# Designing a minibinder for ribosomal protein eL18

The target is large ribosomal subunit protein eL18 from Candidatus Lokiarchaeota.

Target sequence: MTHPTGPSNVYIRKLARTLWKTKRPIWRDVSKRLMAPQKNRVEVNLAKLERLTQQGETIVVPGKILANGTLEKSLTIACKAISKSAREKIAASKSKLITIEELLEKNPTGTGVRIII

Starting binder sequence: HHQQQLQEEIEEIEDEIAEVELLIWAKTQKIKDAEGDEREEIKKELEEFKQLRKEYKQMLRELKAKLQQ

A model of the two together, with the target as the first chain:
């Protein structure tokens, strides 16, 4: 079955191109992962974010954030997609959720940003 | 075979819904402080994303109904 194509798919392709055009290694890496085939999609639970990060970090997940676990740290988190339960947990936490487009606008060079997968 | 294919389609549509819901959430926050042309552009984007979400949710309902048959 074919999937409908629409503004969300166009949005992600446009974002990937914008990230690629920065010529920054981190944004090019994110660009490639955003366009990864479905079988290679990144999915990261909150527990993994808590385990792999340091207090105050800015991170990007080029995939979907899932709700298992808890998040006690104060992070700035950008992602491609997020489950409703994970979004609610982050809203109740000390962490801040933004889009990858917003993170690119605030930090075009990508300095200090880590990719979590 | 048929149920596995339907389940994979359901998961893909659920992921697309999660993508568009993040975009709707982000634009809804941003519009609160926007003015003028910026605000009108955000309203246009929000309407497009909300329509897409509606379409994906309808497709998801249809796929889930097929899975129950």
């Amino acid at each position: 079955m074919t999937h409908p194509t629409g503004p969300s798919n166009v949005y992600i392709r446009k974002l990937a191109r914008t990230l690629w055009k920065t010529k920054r290694p981190i944004w090019r890496d994110v660009s490639k992962r955003l366009m990864a085939p479905q079988k290679n999609r990144v999915e990261v639970n909150l527990a993994k974010l808590e385990r792999l990060t340091q207090q105050g970090e800015t991170i990007v997940v080029p995939g979907k954030i899932l709700a298992n676990g808890t998040l006690e740290k104060s992070l700035t988190i950008a992602c491609k997609a997020i489950s409703k339960s994970a979004r609610e947990k982050i809203a109740a936490s000390k962490s801040k959720l933004i889009t990858i487009e917003e993170l690119l606008e605030k930090n075009p060079t990508g300095t200090g940003v880590r990719i979590i997968i | 075979h048929h149920q596995q294919q339907l389940q994979e389609e359901i998961e893909e549509i659920e992921d697309e819904i999660a993508e568009v819901e993040l975009l709707i959430w982000a634009k809804t926050q941003k519009i609160k402080d926007a003015e003028g042309d910026e605000r009108e552009e955000i309203k246009k984007e929000l309407e497009e994303f909300k329509q897409l979400r509606k379409e994906y949710k309808q497709m998801l309902r249809e796929l889930k109904a097929k899975l129950q048959q």

All structures and binding effects here are computed predictions, and none comes from an experiment.

## Polar positions on the binder's first helix

What does E21→D do, given that binder E21 only grazes target R87? The design ranks level with the start, which remains the incumbent. D21 also grazes R87, so side-chain length probably matters little here.

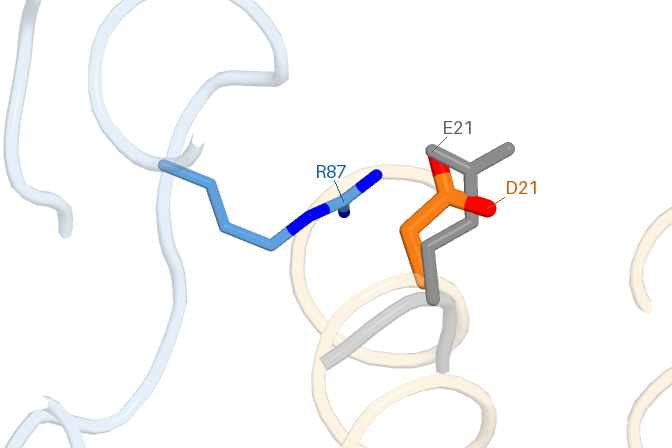
E21→D beside target R87, with the old side chain gray, the new one orange and target residues blue. Here and below, any dashes link polar atoms that lie close in one sampled model; the text follows the consensus of the predictions, so the two can differ.

Does Q5→N matter, when binder Q5 has no lasting target contact? Predicted binding is essentially unchanged, and the incumbent stays. N5 makes no stable contact either.

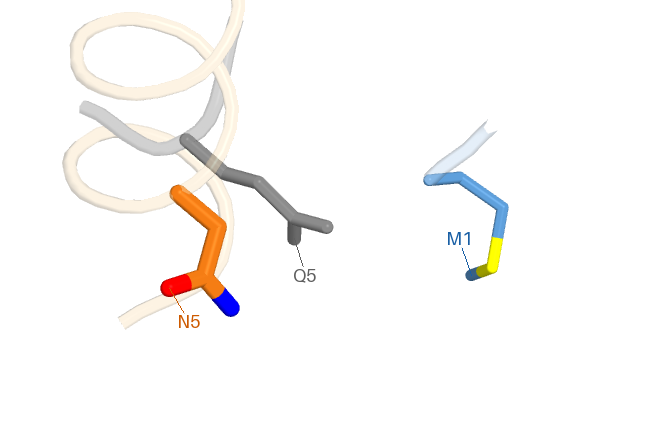
Q5→N, shown with target M1.

What about E9→G + E16→N, where binder E9 brushes target M1 and E16 brushes S8, N9 and R41? The pair is predicted to improve binding and becomes the incumbent. Neither new residue holds a steady contact, although binder E19 now packs against target I12. Shedding poorly paired charges may help, but the contacts offer no clear explanation, and neither substitution can be credited alone.

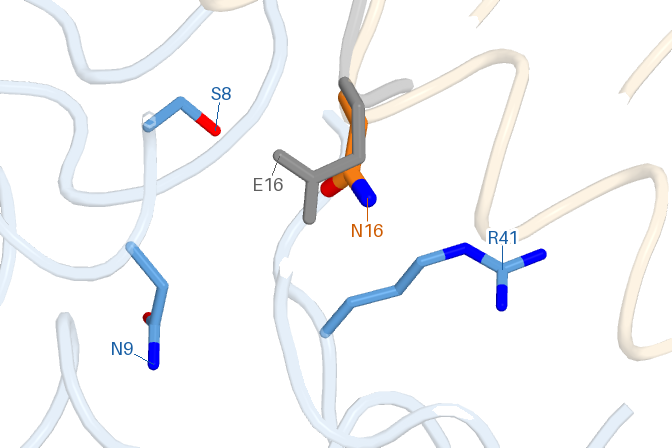
E16→N near target S8, N9 and R41.

## The surface around target K80

Binder L22 lies against target C79, I82 and L97, while A34 sits in a loop without target contacts. How does L22→F + A34→M fare? It ranks about the same and is not kept. F22 additionally reaches target K80 and T99, and M34 engages nothing, so broader contact brings no evident gain in this design.

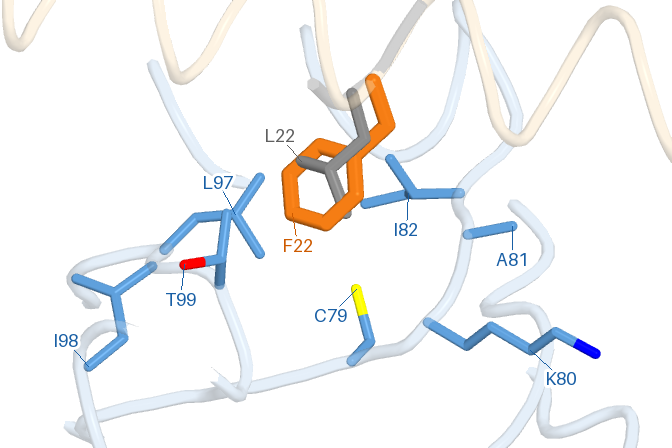
L22→F among target C79, K80, I82, L97 and T99.

What follows from E19→I, where the binder's glutamate rests on target I12? This design is expected to be a stronger binder and takes over as incumbent. I19 packs on both I12 and target K80. Lysine has a long hydrocarbon stem, so isoleucine plausibly suits both neighbors while avoiding the cost of partly burying a charge.

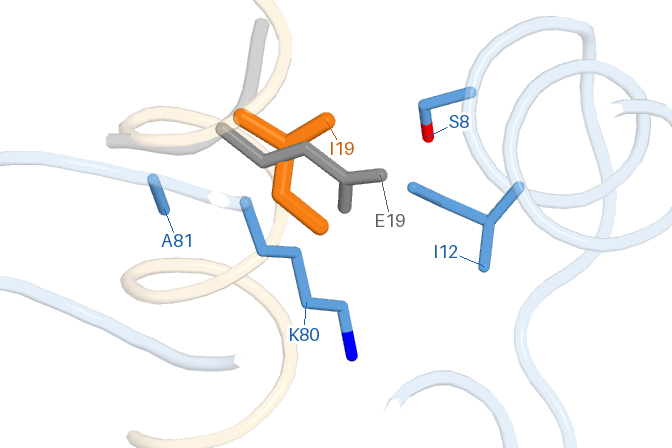
E19→I with target S8, I12, K80 and A81.

## The polar side of the site and its neighbors

Binder E8 has a backbone hydrogen bond with target Q38, and D15 forms salt bridges with R41 and K64 while lying near the like-charged E43. What is the effect of E8→D + D15→S? The ranking hardly moves, and the incumbent stands. D8 keeps the Q38 bond, S15 hydrogen-bonds to R41, and binder E12 picks up a salt bridge with R41. These gains and relief from E43 may offset the lost bridges.

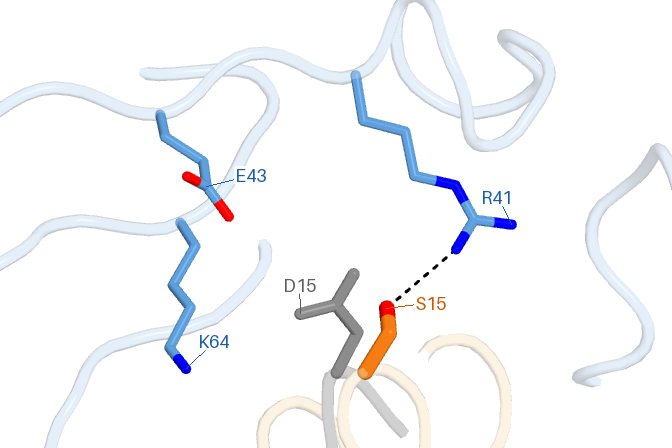
D15→S near target R41, E43 and K64.

How does N16→Q + A18→D + I19→E + L22→F compare? In the incumbent, N16 skims target P4 and S8, A18 contacts K64, I19 contacts I12 and K80, and L22 covers C79, I82 and L97. The combination is predicted to impair binding and is dropped. Q16 bonds to S8, D18 pairs with K64 and F22 spreads further, but E19 loses K80. Undoing the favorable isoleucine is a likely contributor, though the other substitutions may share the cost.

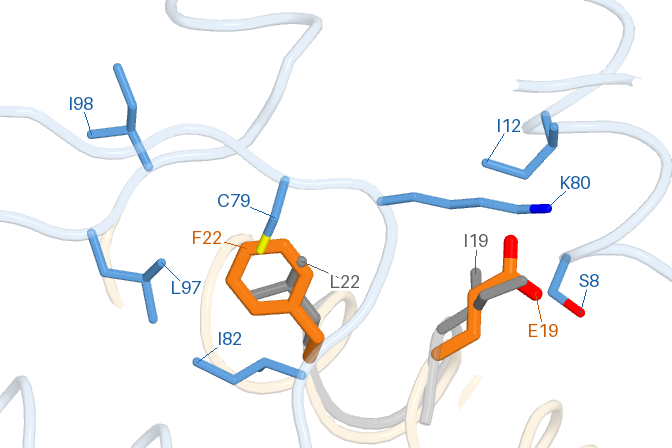
L22→F and I19→E with target I12, C79, K80, I82 and L97.

Binder E12 touches target P4, L23 touches Y11, Y56 hydrogen-bonds to S8, and L63 has no steady partner. What comes of E12→L + L23→V + Y56→S + L63→W? No clear change in binding is predicted, so the incumbent remains. L12 packs on target P4, T5 and Q38, W63 reaches P4, and V23 retains Y11. S56 lets go of S8, but binder N16 now bonds to it, perhaps compensating.

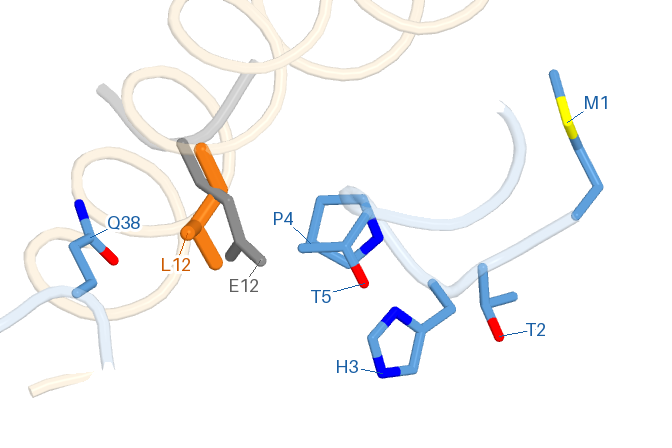
E12→L near target P4, T5 and Q38.

Does A18→S change anything, with the binder's alanine lying against target K64? It ranks alongside the incumbent and is not adopted. S18 keeps the packing and adds a hydrogen bond to K64, which may be worth little more than the bonds to water it replaces.

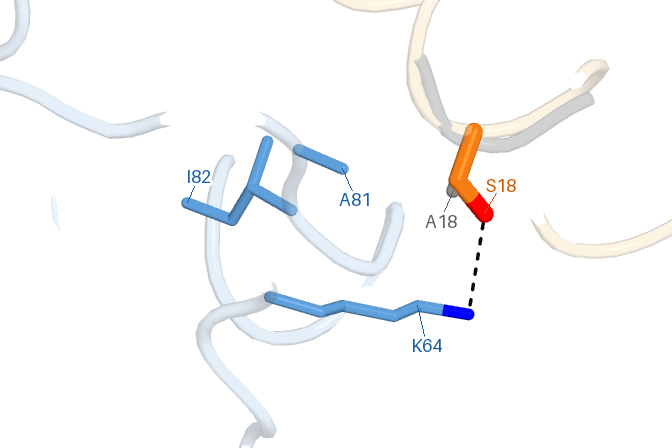
A18→S with target K64, A81 and I82.

And E12→W + A18→V, replacing binder residues that contact target P4 and K64, respectively? This design ranks lower and is set aside. W12 spreads over target H3, P4, T5 and N9, and V18 stays on K64, but binder E8 loses its bond to Q38. Added bulk may disturb the local fit, though which substitution is responsible is unclear.

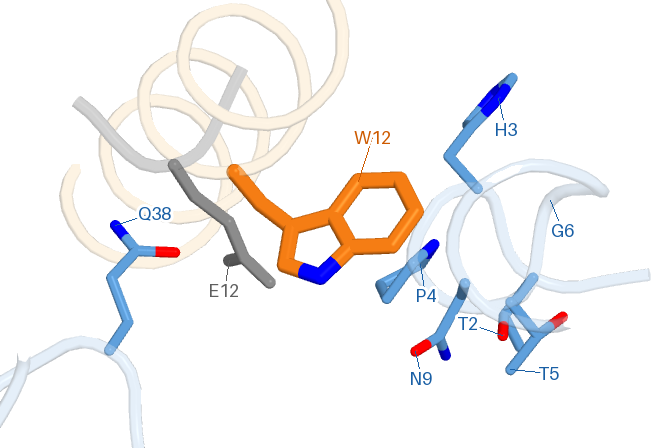
E12→W among target H3, P4, T5, N9 and Q38.

## Where both binder helices meet the target

Binder E12 contacts target P4, A18 contacts K64, E21 grazes R87, and L52 on the second helix packs on P7 and S8. What does E12→K + A18→Q + E21→P + L52→E do? It is predicted to destabilize the complex, leaving the incumbent in place. E52 gains hydrogen bonds to S8, but K12 and P21 have no steady contacts, Q18 makes only glancing ones, and binder L22 loses target L97. Proline may distort the first helix, and lysine may be unwelcome near target R41.

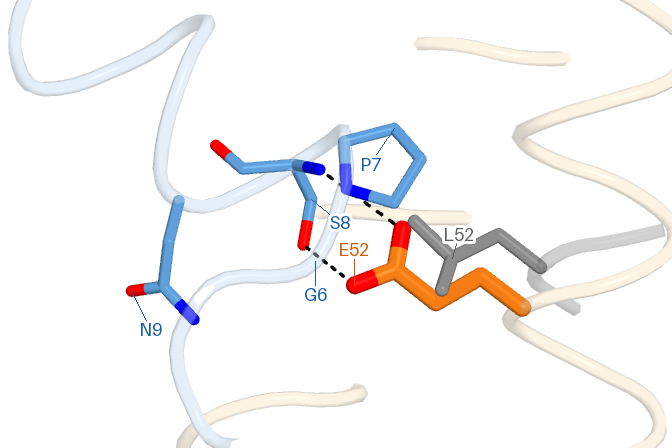
L52→E with target G6, P7, S8 and N9.

What happens with E8→D + D15→S + L22→F + F49→L? Beforehand, binder E8 bonds to target Q38, D15 pairs with R41 and K64, L22 covers C79, I82 and L97, and F49 has no steady contact. The design ranks higher and becomes the incumbent.

The binder shifts on the target. F22 extends to K80, A81 and T99, while L49 and L52 both settle on target Y11. D8 keeps its bond and S15 only brushes R41, as binder E12 gains a salt bridge with R41 and a hydrogen bond to Q38. D8 with S15 was neutral earlier, and so was F22 with M34. The gain may therefore come from L49 or from the substitutions working together in the new position.

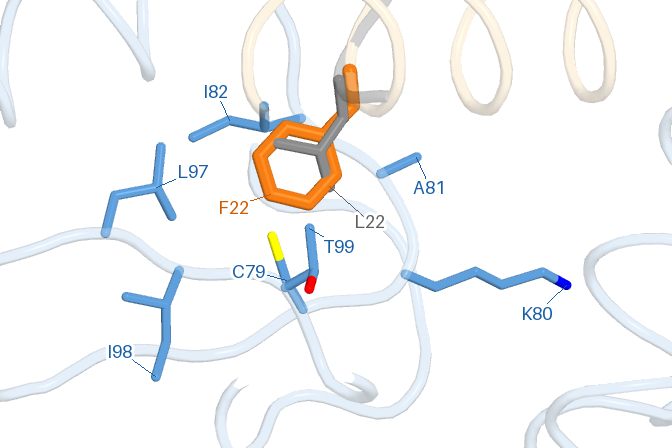
L22→F against target C79, K80, A81, I82, L97 and T99.

## The pocket around target I82 and L97

Binder F22 now contacts target C79 through I82, plus L97 and T99, while M59 brushes T5. How does F22→Y + M59→L rank? Far worse, and it is discarded. Y22 keeps the packing and hydrogen-bonds to the backbone of target I98, but L59 has no steady contact and binder E12 loses Q38. The hydroxyl may be costly to bury or may nudge the helix, although the effect of L59 cannot be separated.

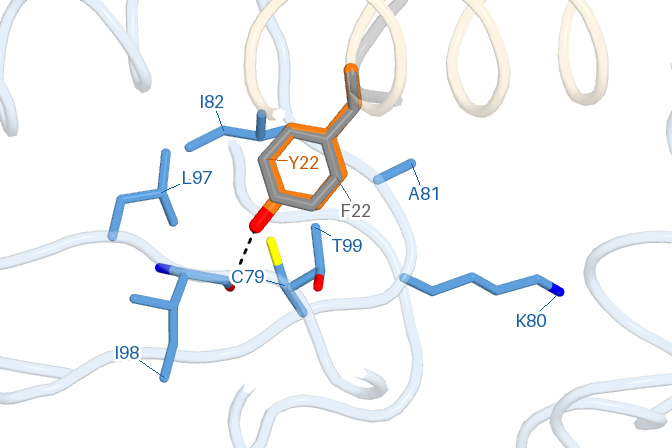
F22→Y with target C79, I82, L97, I98 and T99.

What of N16→F + F22→Y + L52→F + Y56→N? Currently, binder N16 hydrogen-bonds to target S8, F22 fills the pocket, L52 rests on Y11, and Y56 skims P7, S8 and N9. Binding is predicted to be greatly impaired, so the incumbent holds. Y22 again bonds to I98, F16 lies on H3 and P4, F52 moves to T5, G6 and P7, and N56 only grazes P4. The binder shifts and loses its bonds to Q38 and R41. Tyrosine is a recurring suspect, but the other new rings could also displace the helices.

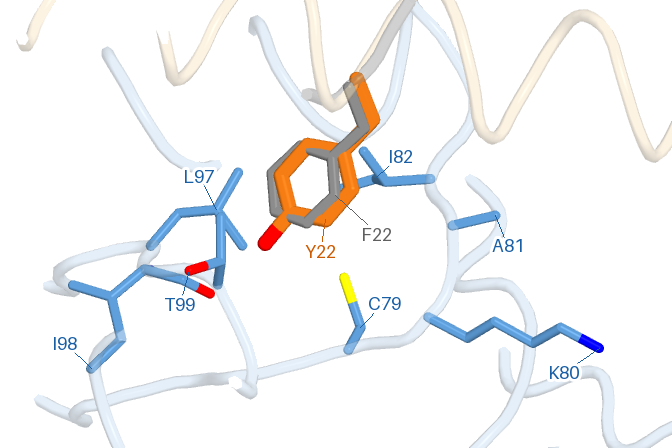
F22→Y among target C79, K80, I82, L97 and I98.

Taken alone, what does F22→I do to the binder's broad contact with this pocket? The design is expected to be a much weaker binder and is not retained. I22 reaches only target I82 and T99, the binder shifts, and L49 leaves Y11. Being hydrophobic is apparently not enough: isoleucine branches close to the backbone and misses C79 and L97, which both leucine and phenylalanine can reach.

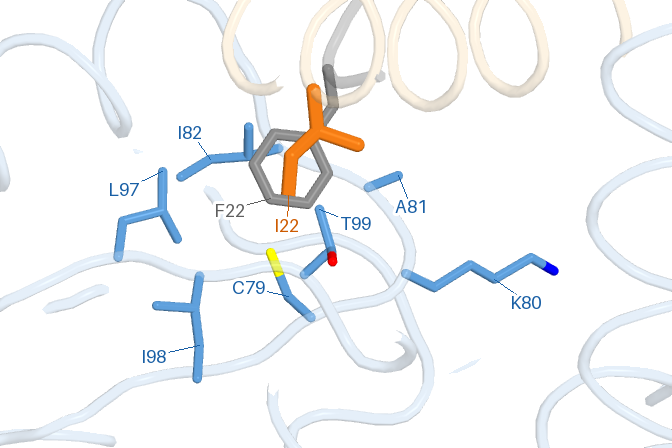
F22→I with target C79, K80, A81, I82, L97 and T99.

## Around target S8, Y11 and R41

Binder N16 hydrogen-bonds to target S8, and A26 brushes T99. What results from N16→Y + A26→G? A large destabilization of the complex is predicted, and the incumbent stays. Y16 packs on T5 in place of bonding to S8, G26 still brushes T99, and the bonds to Q38 and R41 disappear. The ring may crowd this polar region, while glycine may loosen the helix.

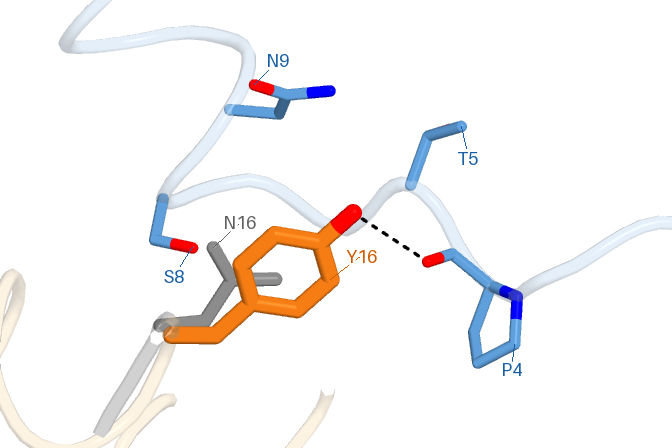
N16→Y near target P4, T5, S8 and N9.

How does I13→L + L23→S fare, given that binder I13 skims target T5 and L23 packs on Y11? It ranks far lower and is rejected. Neither new residue holds a target contact, and binder L52 also leaves Y11. Valine at 23 kept its Y11 contact in an earlier neutral design, so losing nonpolar cover there is the likelier cause, though L13 is untested alone.

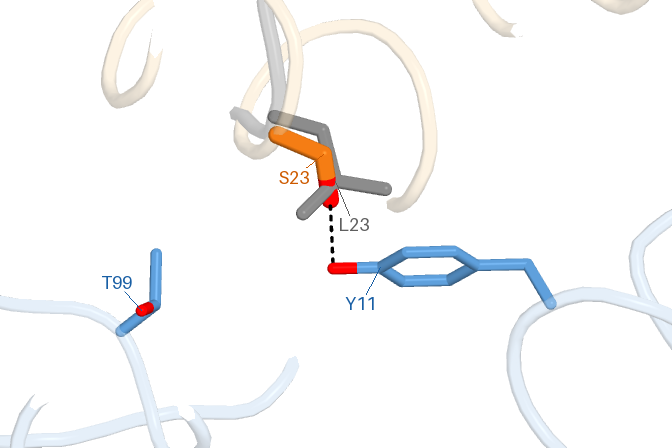
L23→S with target Y11 and T99.

What does S15→T + A18→E bring, where binder S15 grazes target R41 and A18 grazes K64 and A81? The design ranks worse and does not replace the incumbent. T15 hydrogen-bonds to Q38 and R41, and E18 forms a salt bridge with K64. However, binder D8 and E12 lose their bonds to Q38 and R41, suggesting that the new contacts displace a better arrangement.

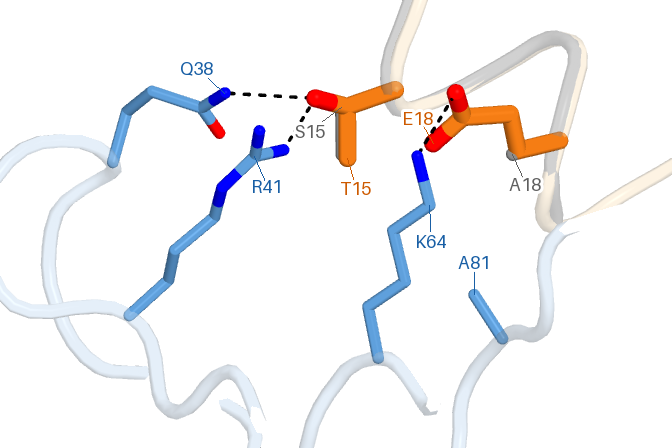
A18→E and S15→T with target Q38, R41, K64 and A81.

## What this target wants from a binder

The best design carries E8→D + E9→G + D15→S + E16→N + E19→I + L22→F + F49→L. It ranks far above the start, and its interface is predicted with confidence.

Final binder sequence: HHQQQLQDGIEEIESNIAIVEFLIWAKTQKIKDAEGDEREEIKKELEELKQLRKEYKQMLRELKAKLQQ

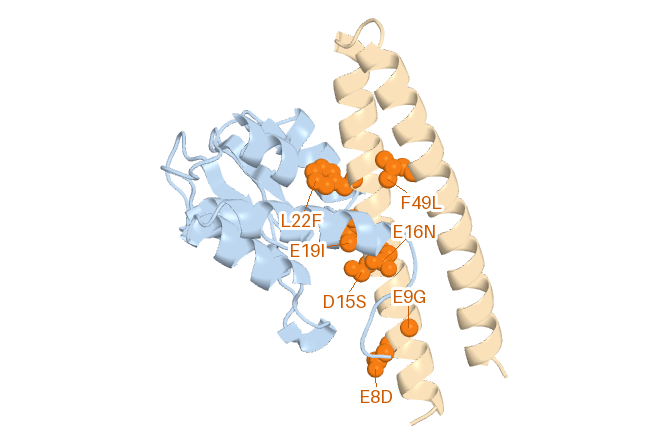
The final complex, with the target pale blue, the binder pale orange and side chains that differ from the start as orange spheres.

The predictions favor a nonpolar center. Binder position 19 prefers isoleucine to glutamate against target I12 and K80. In the final arrangement, position 22 suits phenylalanine, which spans the pocket from C79 to T99. Leucines at binder 23, 49 and 52 cover target Y11. W25 lies on target R87 and L97, although it was never varied.

At the polar edge, the modelled complex favors binder D8 and E12 holding target Q38, E12 pairing with R41, and N16 bonding to S8. Small residues at binder 15 and 18 appear to leave room for this arrangement.

The predictions argue most directly against isoleucine at 22. Tyrosine at 22, aromatic rings at 16, serine at 23, proline at 21 and residues larger than serine at 18 also look unfavorable, though each appears only alongside other substitutions. Extra hydrogen bonds and salt bridges do not reliably improve predicted binding, particularly when existing contacts are lost in exchange.